User: The target is [ribosomal protein bS18]-alanine N-acetyltransferase from Acidobacteriota.

Target sequence: MNLANQRCFKRSESYSRKIFRHLLSHPKTIGYCAITSDNQLVAFIFATFDDDGTGHISTLGVLPEHRRKGLAKKLISHVEQMLVKKNITTVKLEVRVSNSEAQGLYRQLGYTIVQRLKSYYSDGEDGFLMVKSLV

Starting minibinder: IKFTEFDNNPESILKFLFKFLKFLKELAKDKGISKKERKEIKEEISILRAIVKEYLSGNPSFKAKFEKLGIDLDIQ

Predicted structure:
Amino acid sequence: MNLANQRCFKRSESYSRKIFRHLLSHPKTIGYCAITSDNQLVAFIFATFDDDGTGHISTLGVLPEHRRKGLAKKLISHVEQMLVKKNITTVKLEVRVSNSEAQGLYRQLGYTIVQRLKSYYSDGEDGFLMVKSLV
Amino acid sequence: IKFTEFDNNPESILKFLFKFLKFLKELAKDKGISKKERKEIKEEISILRAIVKEYLSGNPSFKAKFEKLGIDLDIQ
Repeated sequence: MNLANQRCFKRSESYSRKIFRHLLSHPKTIGYCAITSDNQLVAFIFATFDDDGTGHISTLGVLPEHRRKGLAKKLISHVEQMLVKKNITTVKLEVRVSNSEAQGLYRQLGYTIVQRLKSYYSDGEDGFLMVKSLV
Repeated sequence: IKFTEFDNNPESILKFLFKFLKFLKELAKDKGISKKERKEIKEEISILRAIVKEYLSGNPSFKAKFEKLGIDLDIQ
């Protein structure tokens, strides 16, 4: 199961528009990306953060040919370090309840499930809200 | 592979979004995805293209700077 494909492409259309507009209009956005020697983007993560000390990993993607090579873990870990520098103490994210591989990766990285989100995704699938303390 | 940060700088975010459009186009060519998933990726490309186009229309200095990239990615 591909972690990045499911996170990028199965949110509601309204939610996608909000995310992209937020990235362009909101000053509290950070990201980290992997680019090949021929300048191709092959993996990325971006997150937003708030004055209450909370960060949100909103999007993570890895191209198929680059999966299972530790890129997702590296991107998540680095964004967490960037958030620590912004005095963020808590990070949250959402993952499909069916995506046990992604849930396992996040659990290994110290995230825990704190809430089930009814019909969070556009196809009606529930999500898990996962949270990690950076302190 | 090189790793690059970006943050709340509008120019940095625009550079990322142009690369992200190319990323989505490449993902849409993946033989391992369903017809439904490919359609969803194409819808995401359309949404992102429209949002970038709207932003550049309201920010002429960026429009001029990103003109070649916009043409290459069909962002008018």

Model: Every structure and binding effect discussed here is predicted, and none is measured.

User: After N8->R in the binder, does binding go down?

Model: No, predicted binding goes up instead, and this mutant becomes the parent sequence. In the loop after the binder's strand, N8 touches target P27 and hydrogen-bonds to the backbone at P27 and T29. Arginine also bonds to both, and its longer reach may suit these backbone carbonyls. Contacts shift elsewhere too, so the cause is uncertain.

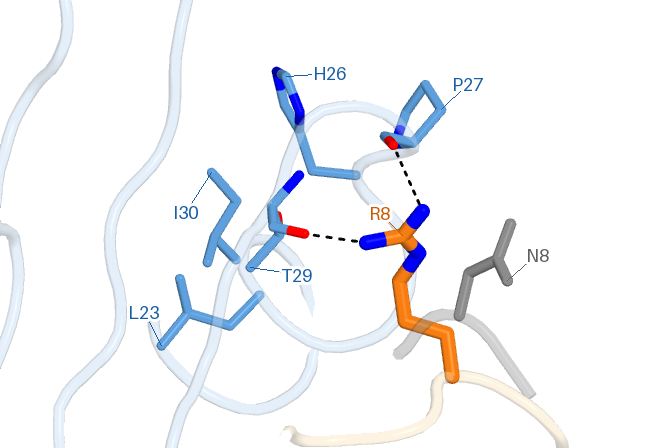
N8->R near target P27 and T29, with the old binder overlaid on the new pose, the old side chain gray, the new one orange and target residues blue. Each close-up shows one of several predicted models, with close polar atoms joined by dashes; the description keeps to bonds found in a majority of the models.

User: Would E44->R with Y55->R make the binder better?

Model: Probably not; predicted binding looks about unchanged, so the parent sequence stays. In the binder's second helix, R44 trades glutamate's hydrogen bonds with target Y15 and S16 for contact with target C8 and F20. Y55 rests on target F20, whereas R55 only grazes target L24. Neither original side chain seems essential.

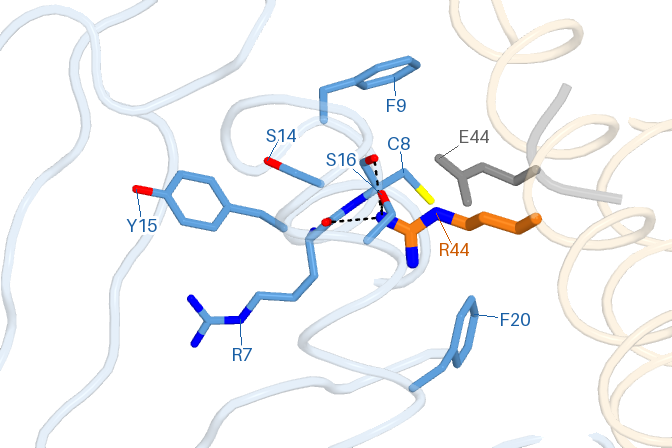
E44->R with target C8, Y15, S16 and F20.

User: How does K2->E alter the way the binder recognises the target?

Model: Predicted recognition is essentially unchanged, and the substitution is not kept. This strand residue pairs with target I35 through its backbone, which works with either charge.

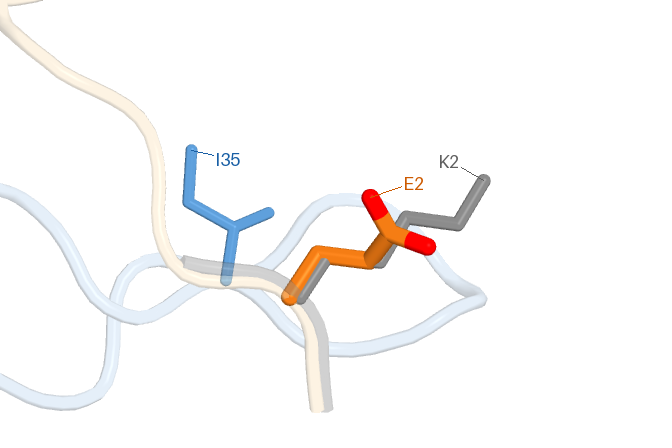
K2->E beside target I35.

User: After R8->T and F16->G, does binding go down?

Model: Yes, predicted binding falls sharply, and the mutant is dropped. In the parent sequence, R8 bonds to the target backbone, while F16 in the first helix lies against target C33, L41 and F46. The mutant cannot be placed reliably. Glycine removes a hydrophobic ring and may loosen the helix, but either substitution could contribute.

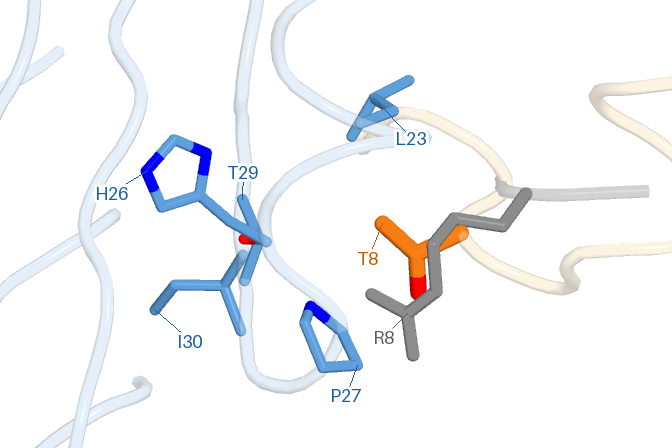
R8->T near target H26, P27 and T29.

User: Would E5->I with F23->I make the binder better?

Model: Probably not; it looks far worse in the prediction and is discarded. E5 on the binder's strand touches target Y32, and F23 in the first helix nestles among target L41, V42, F44, G61, V62 and L63. No dependable complex emerges. Shorter, branched isoleucine may fill the ring's site poorly, though E5->I could share the blame.

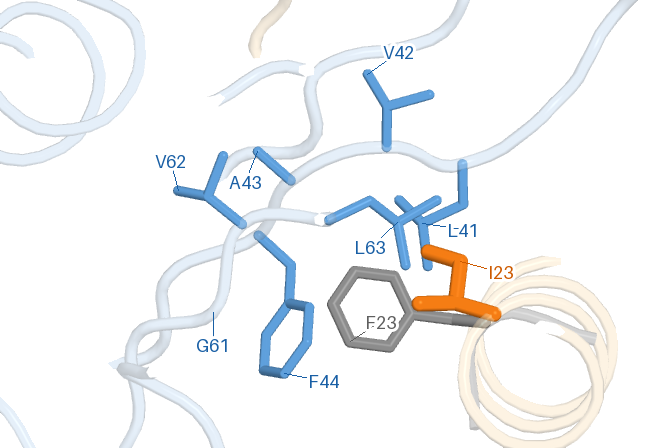
F23->I overlaid on the parent sequence's pose, among target L41, F44, V62 and L63.

User: How does K36->E alter recognition?

Model: Computed recognition stays about level, and the parent sequence stands. Neither side chain at this second-helix position makes lasting contact with the target, which probably explains why reversing the charge matters little.

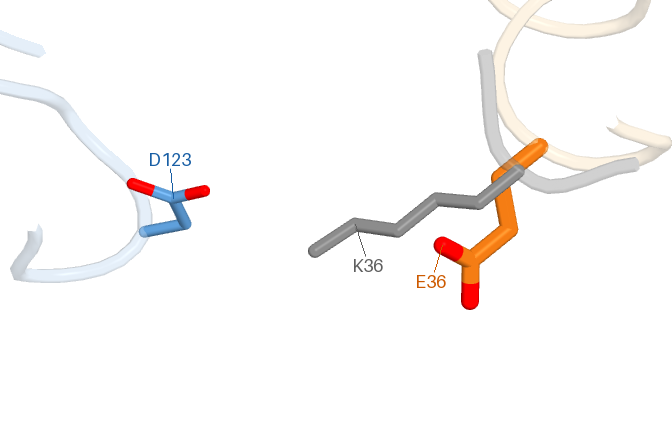
K36->E shown with target D123.

User: After K2->H and K19->P, does binding go down?

Model: Yes, it is predicted to go down, so neither is kept. H2 preserves the backbone bond to target I35. In the first helix, K19 hydrogen-bonds to target N39 and leans on L41, whereas proline loses that bond and only brushes L41. Proline also disrupts helices, making it the likelier cause, though it is not tested alone.

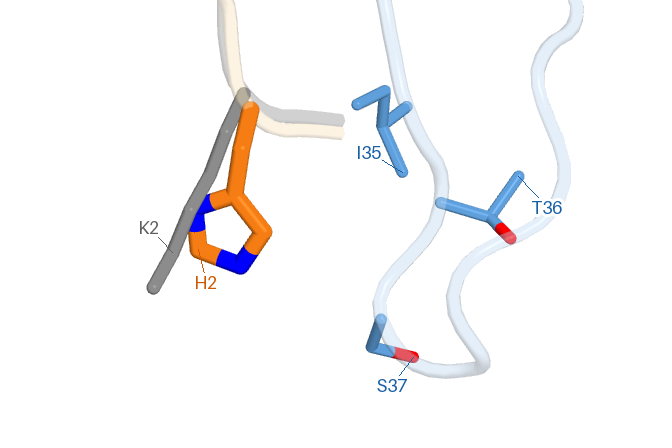
K2->H beside target I35, T36 and S37.

User: Would D30->S make the binder better?

Model: Probably not; predicted binding is much the same, and D30 stays. Both residues touch target P64 from the loop between the binder's helices, so the negative charge seems dispensable.

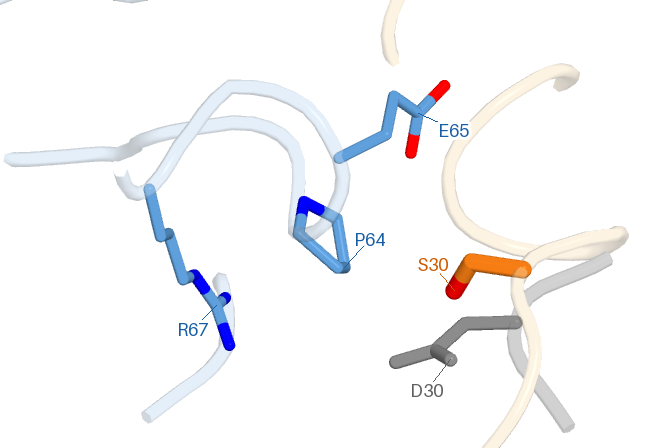
D30->S near target P64, E65 and R67.

User: How does F16->D alter recognition?

Model: Predicted recognition worsens greatly, and the mutant is rejected. The ring that meets target C33, L41 and F46 is gone, and no trustworthy binding arrangement remains. This substitution comes alone, so it shows that position 16 matters. Aspartate probably fails because it puts a small, charged group against a hydrophobic surface.

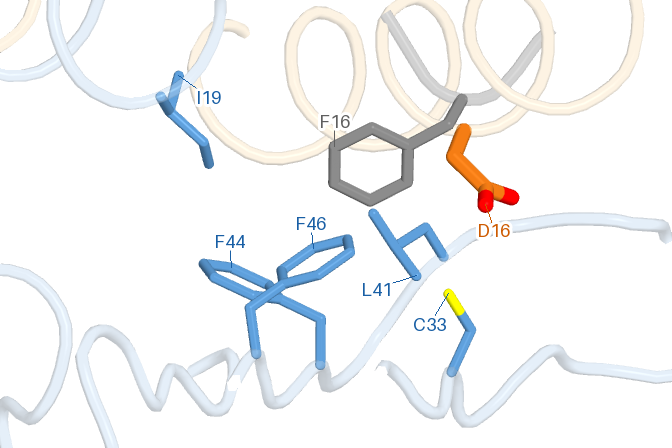
F16->D overlaid on the parent sequence's pose, near target C33, L41, F44 and F46.

User: After I1->S and I51->V, does binding go down?

Model: Yes, modelled binding declines, and the parent sequence is retained. The binder's N-terminal I1 sits against target A34 and L71, which serine only skims. In the second helix, I51 reaches target S16, R17 and F20, but valine keeps only F20. Both substitutions shrink a hydrophobic side chain, and either may cost useful packing.

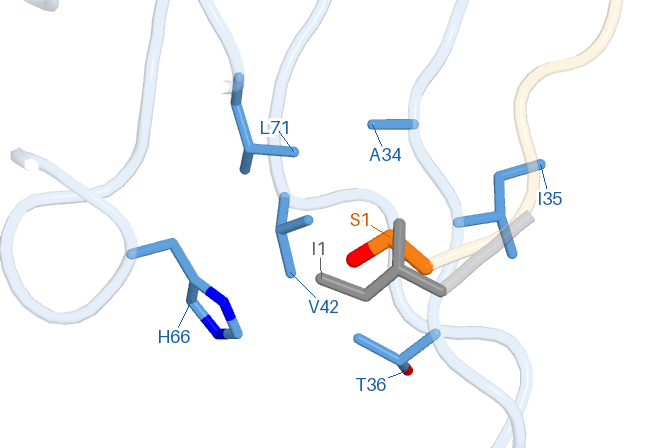
I1->S near target A34, T36 and L71.

User: Would F6->M with I51->Q make the binder better?

Model: Probably not; the prediction is about even, so neither is adopted. Just past the binder's strand, M6 keeps phenylalanine's contacts with target G31 and F46 while exchanging L24 for C33. Q51 still reaches target R17 and F20, unlike valine, which hints that length matters more than hydrophobicity there.

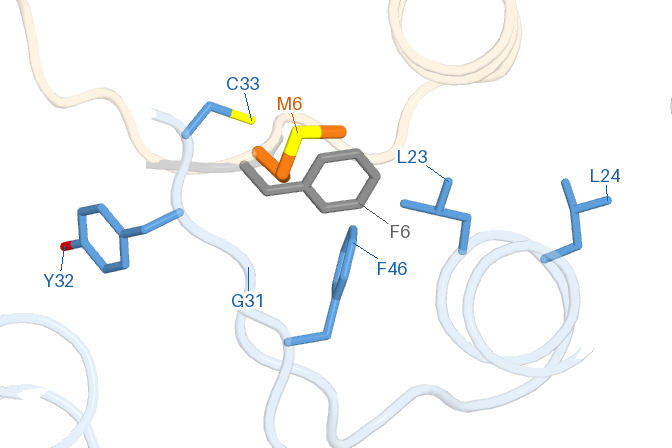
F6->M among target L24, G31, C33 and F46.

User: How do R8->T and F23->M alter recognition?

Model: Recognition is predicted to worsen greatly, and the mutant is set aside. The binder shifts on the target. T8 touches target K28 and lacks arginine's backbone bonds, while M23 meets target F9 and L63 but loses the rest of the ring's site. Both losses are plausible causes, and neither substitution is isolated.

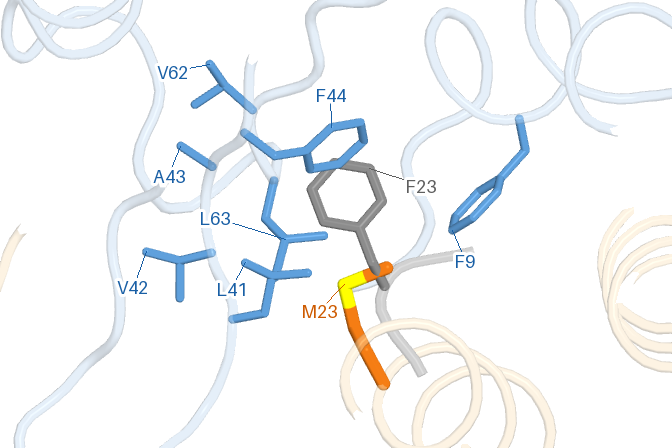
F23->M with target F9, L41, F44 and L63.

User: After K2->E and F6->I, does binding go down?

Model: No, predicted binding rises, giving a new parent sequence. E2 keeps the backbone bond to target I35. I6 holds on to target G31 and F46, gives up L24, and gains Y32 and C33. Since K2->E alone changes little, F6->I probably supplies the benefit, perhaps because a compact, branched side chain fits the target's strand more closely.

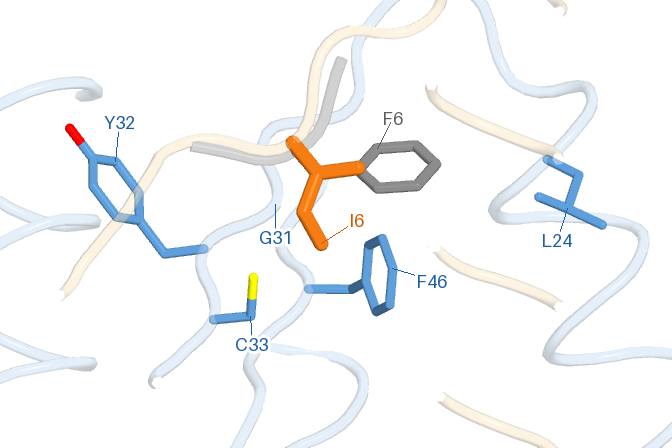
F6->I among target G31, Y32, C33 and F46.

User: Would T4->R with I47->E make the binder better?

Model: Probably not; predicted binding looks similar, and the parent sequence stays. R4 keeps the strand's backbone bond to target C33 and adds contact with I35. In the second helix, I47 touches target R17, whereas glutamate forms a salt bridge with it and meets S16. Binder I1 loses target L71, and the added contacts bring no clear net gain.

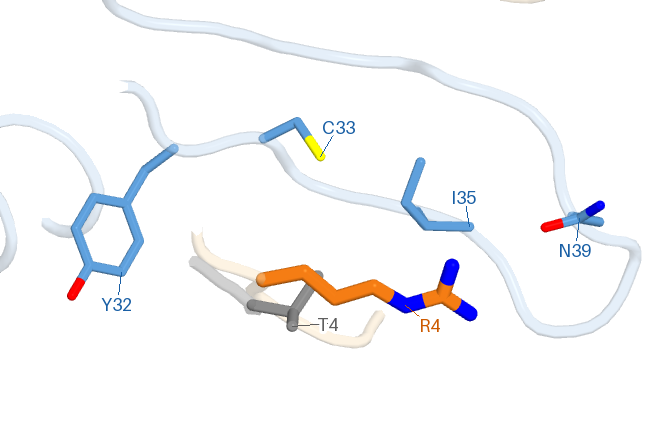
T4->R near target C33, I35 and N39.

User: How does F3->Y alter recognition?

Model: Modelled recognition hardly changes, so F3 stays. From the binder's strand, either ring meets target A34, K74, L75 and H78, although tyrosine loses L71. The extra hydroxyl seems tolerated without helping.

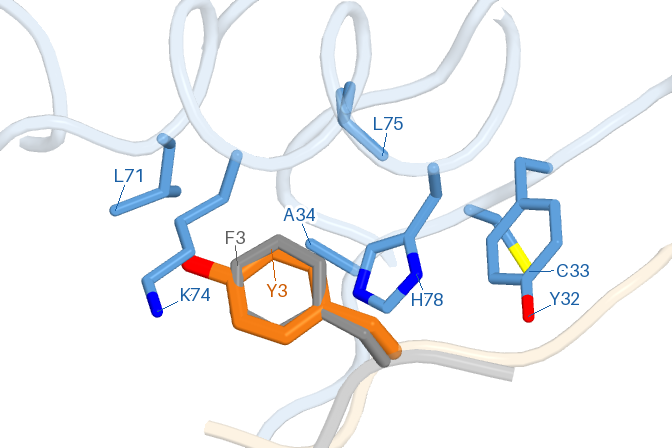
F3->Y near target A34, L71, K74, L75 and H78.

User: After T4->L and E40->V, does binding go down?

Model: No, it is predicted to go up, and this mutant becomes the parent sequence. L4 makes the same backbone bond to target C33 as threonine. In the second helix, E40 grazes target F9, while valine has no persistent contact. Elsewhere, binder L17 gains target L23 and binder I13 loses target L24. These contacts do not explain the gain or single out either substitution.

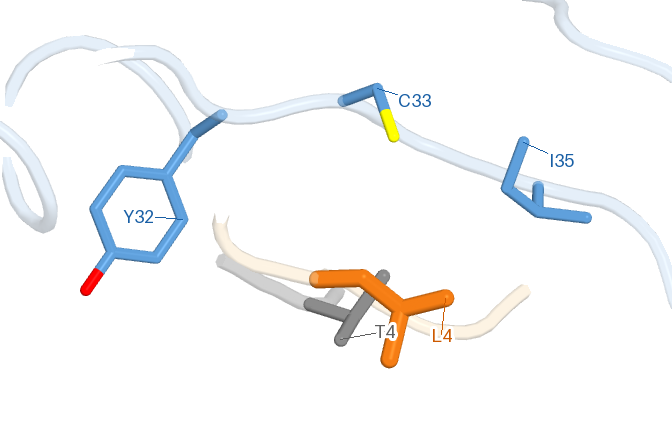
T4->L beside target Y32, C33 and I35.

User: Which design comes out best overall?

Model: That last mutant, carrying K2->E, T4->L, F6->I, N8->R and E40->V. Its complex is modelled confidently, and its predicted binding is far better than the starting design's.

Final sequence: IEFLEIDRNPESILKFLFKFLKFLKELAKDKGISKKERKVIKEEISILRAIVKEYLSGNPSFKAKFEKLGIDLDIQ

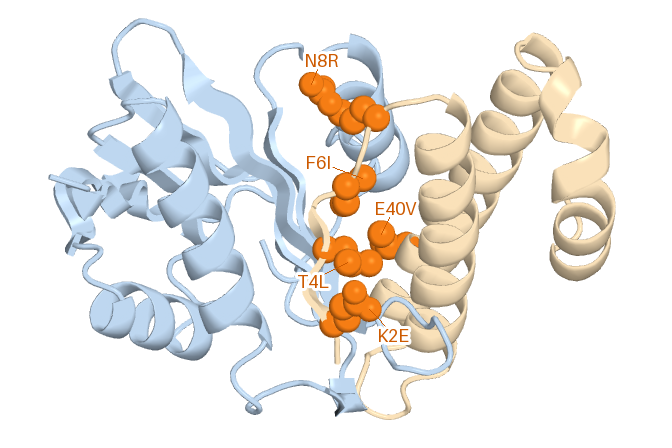
The final complex, with the target pale blue, the binder pale orange and side chains that differ from the start as orange spheres.

User: What does this target want from a binder?

Model: The predictions favor a strand whose backbone pairs with target I35, C33 and G31 through binder positions 2, 4 and 6. Position 2 accepts either charge, position 3 suits an aromatic ring against target L75 and H78, and position 6 favors isoleucine near target F46. Arginine is favored at 8, bonding to the target backbone around P27.

In the first helix, the predictions favor phenylalanines at 16, 20 and 23, covering the hydrophobic surface around target L41 and F44. The evidence is clearest for 16, comes from paired substitutions for 23, and rests on contacts alone for 20. Positions 30, 36, 44, 47 and 55 appear more forgiving, and an added salt bridge need not help.

Avoid aspartate at 16. On the less certain evidence of paired substitutions, also avoid glycine at 16, proline at 19, threonine at 8, losing the ring at 23, and shortening the side chains at 1 and 51.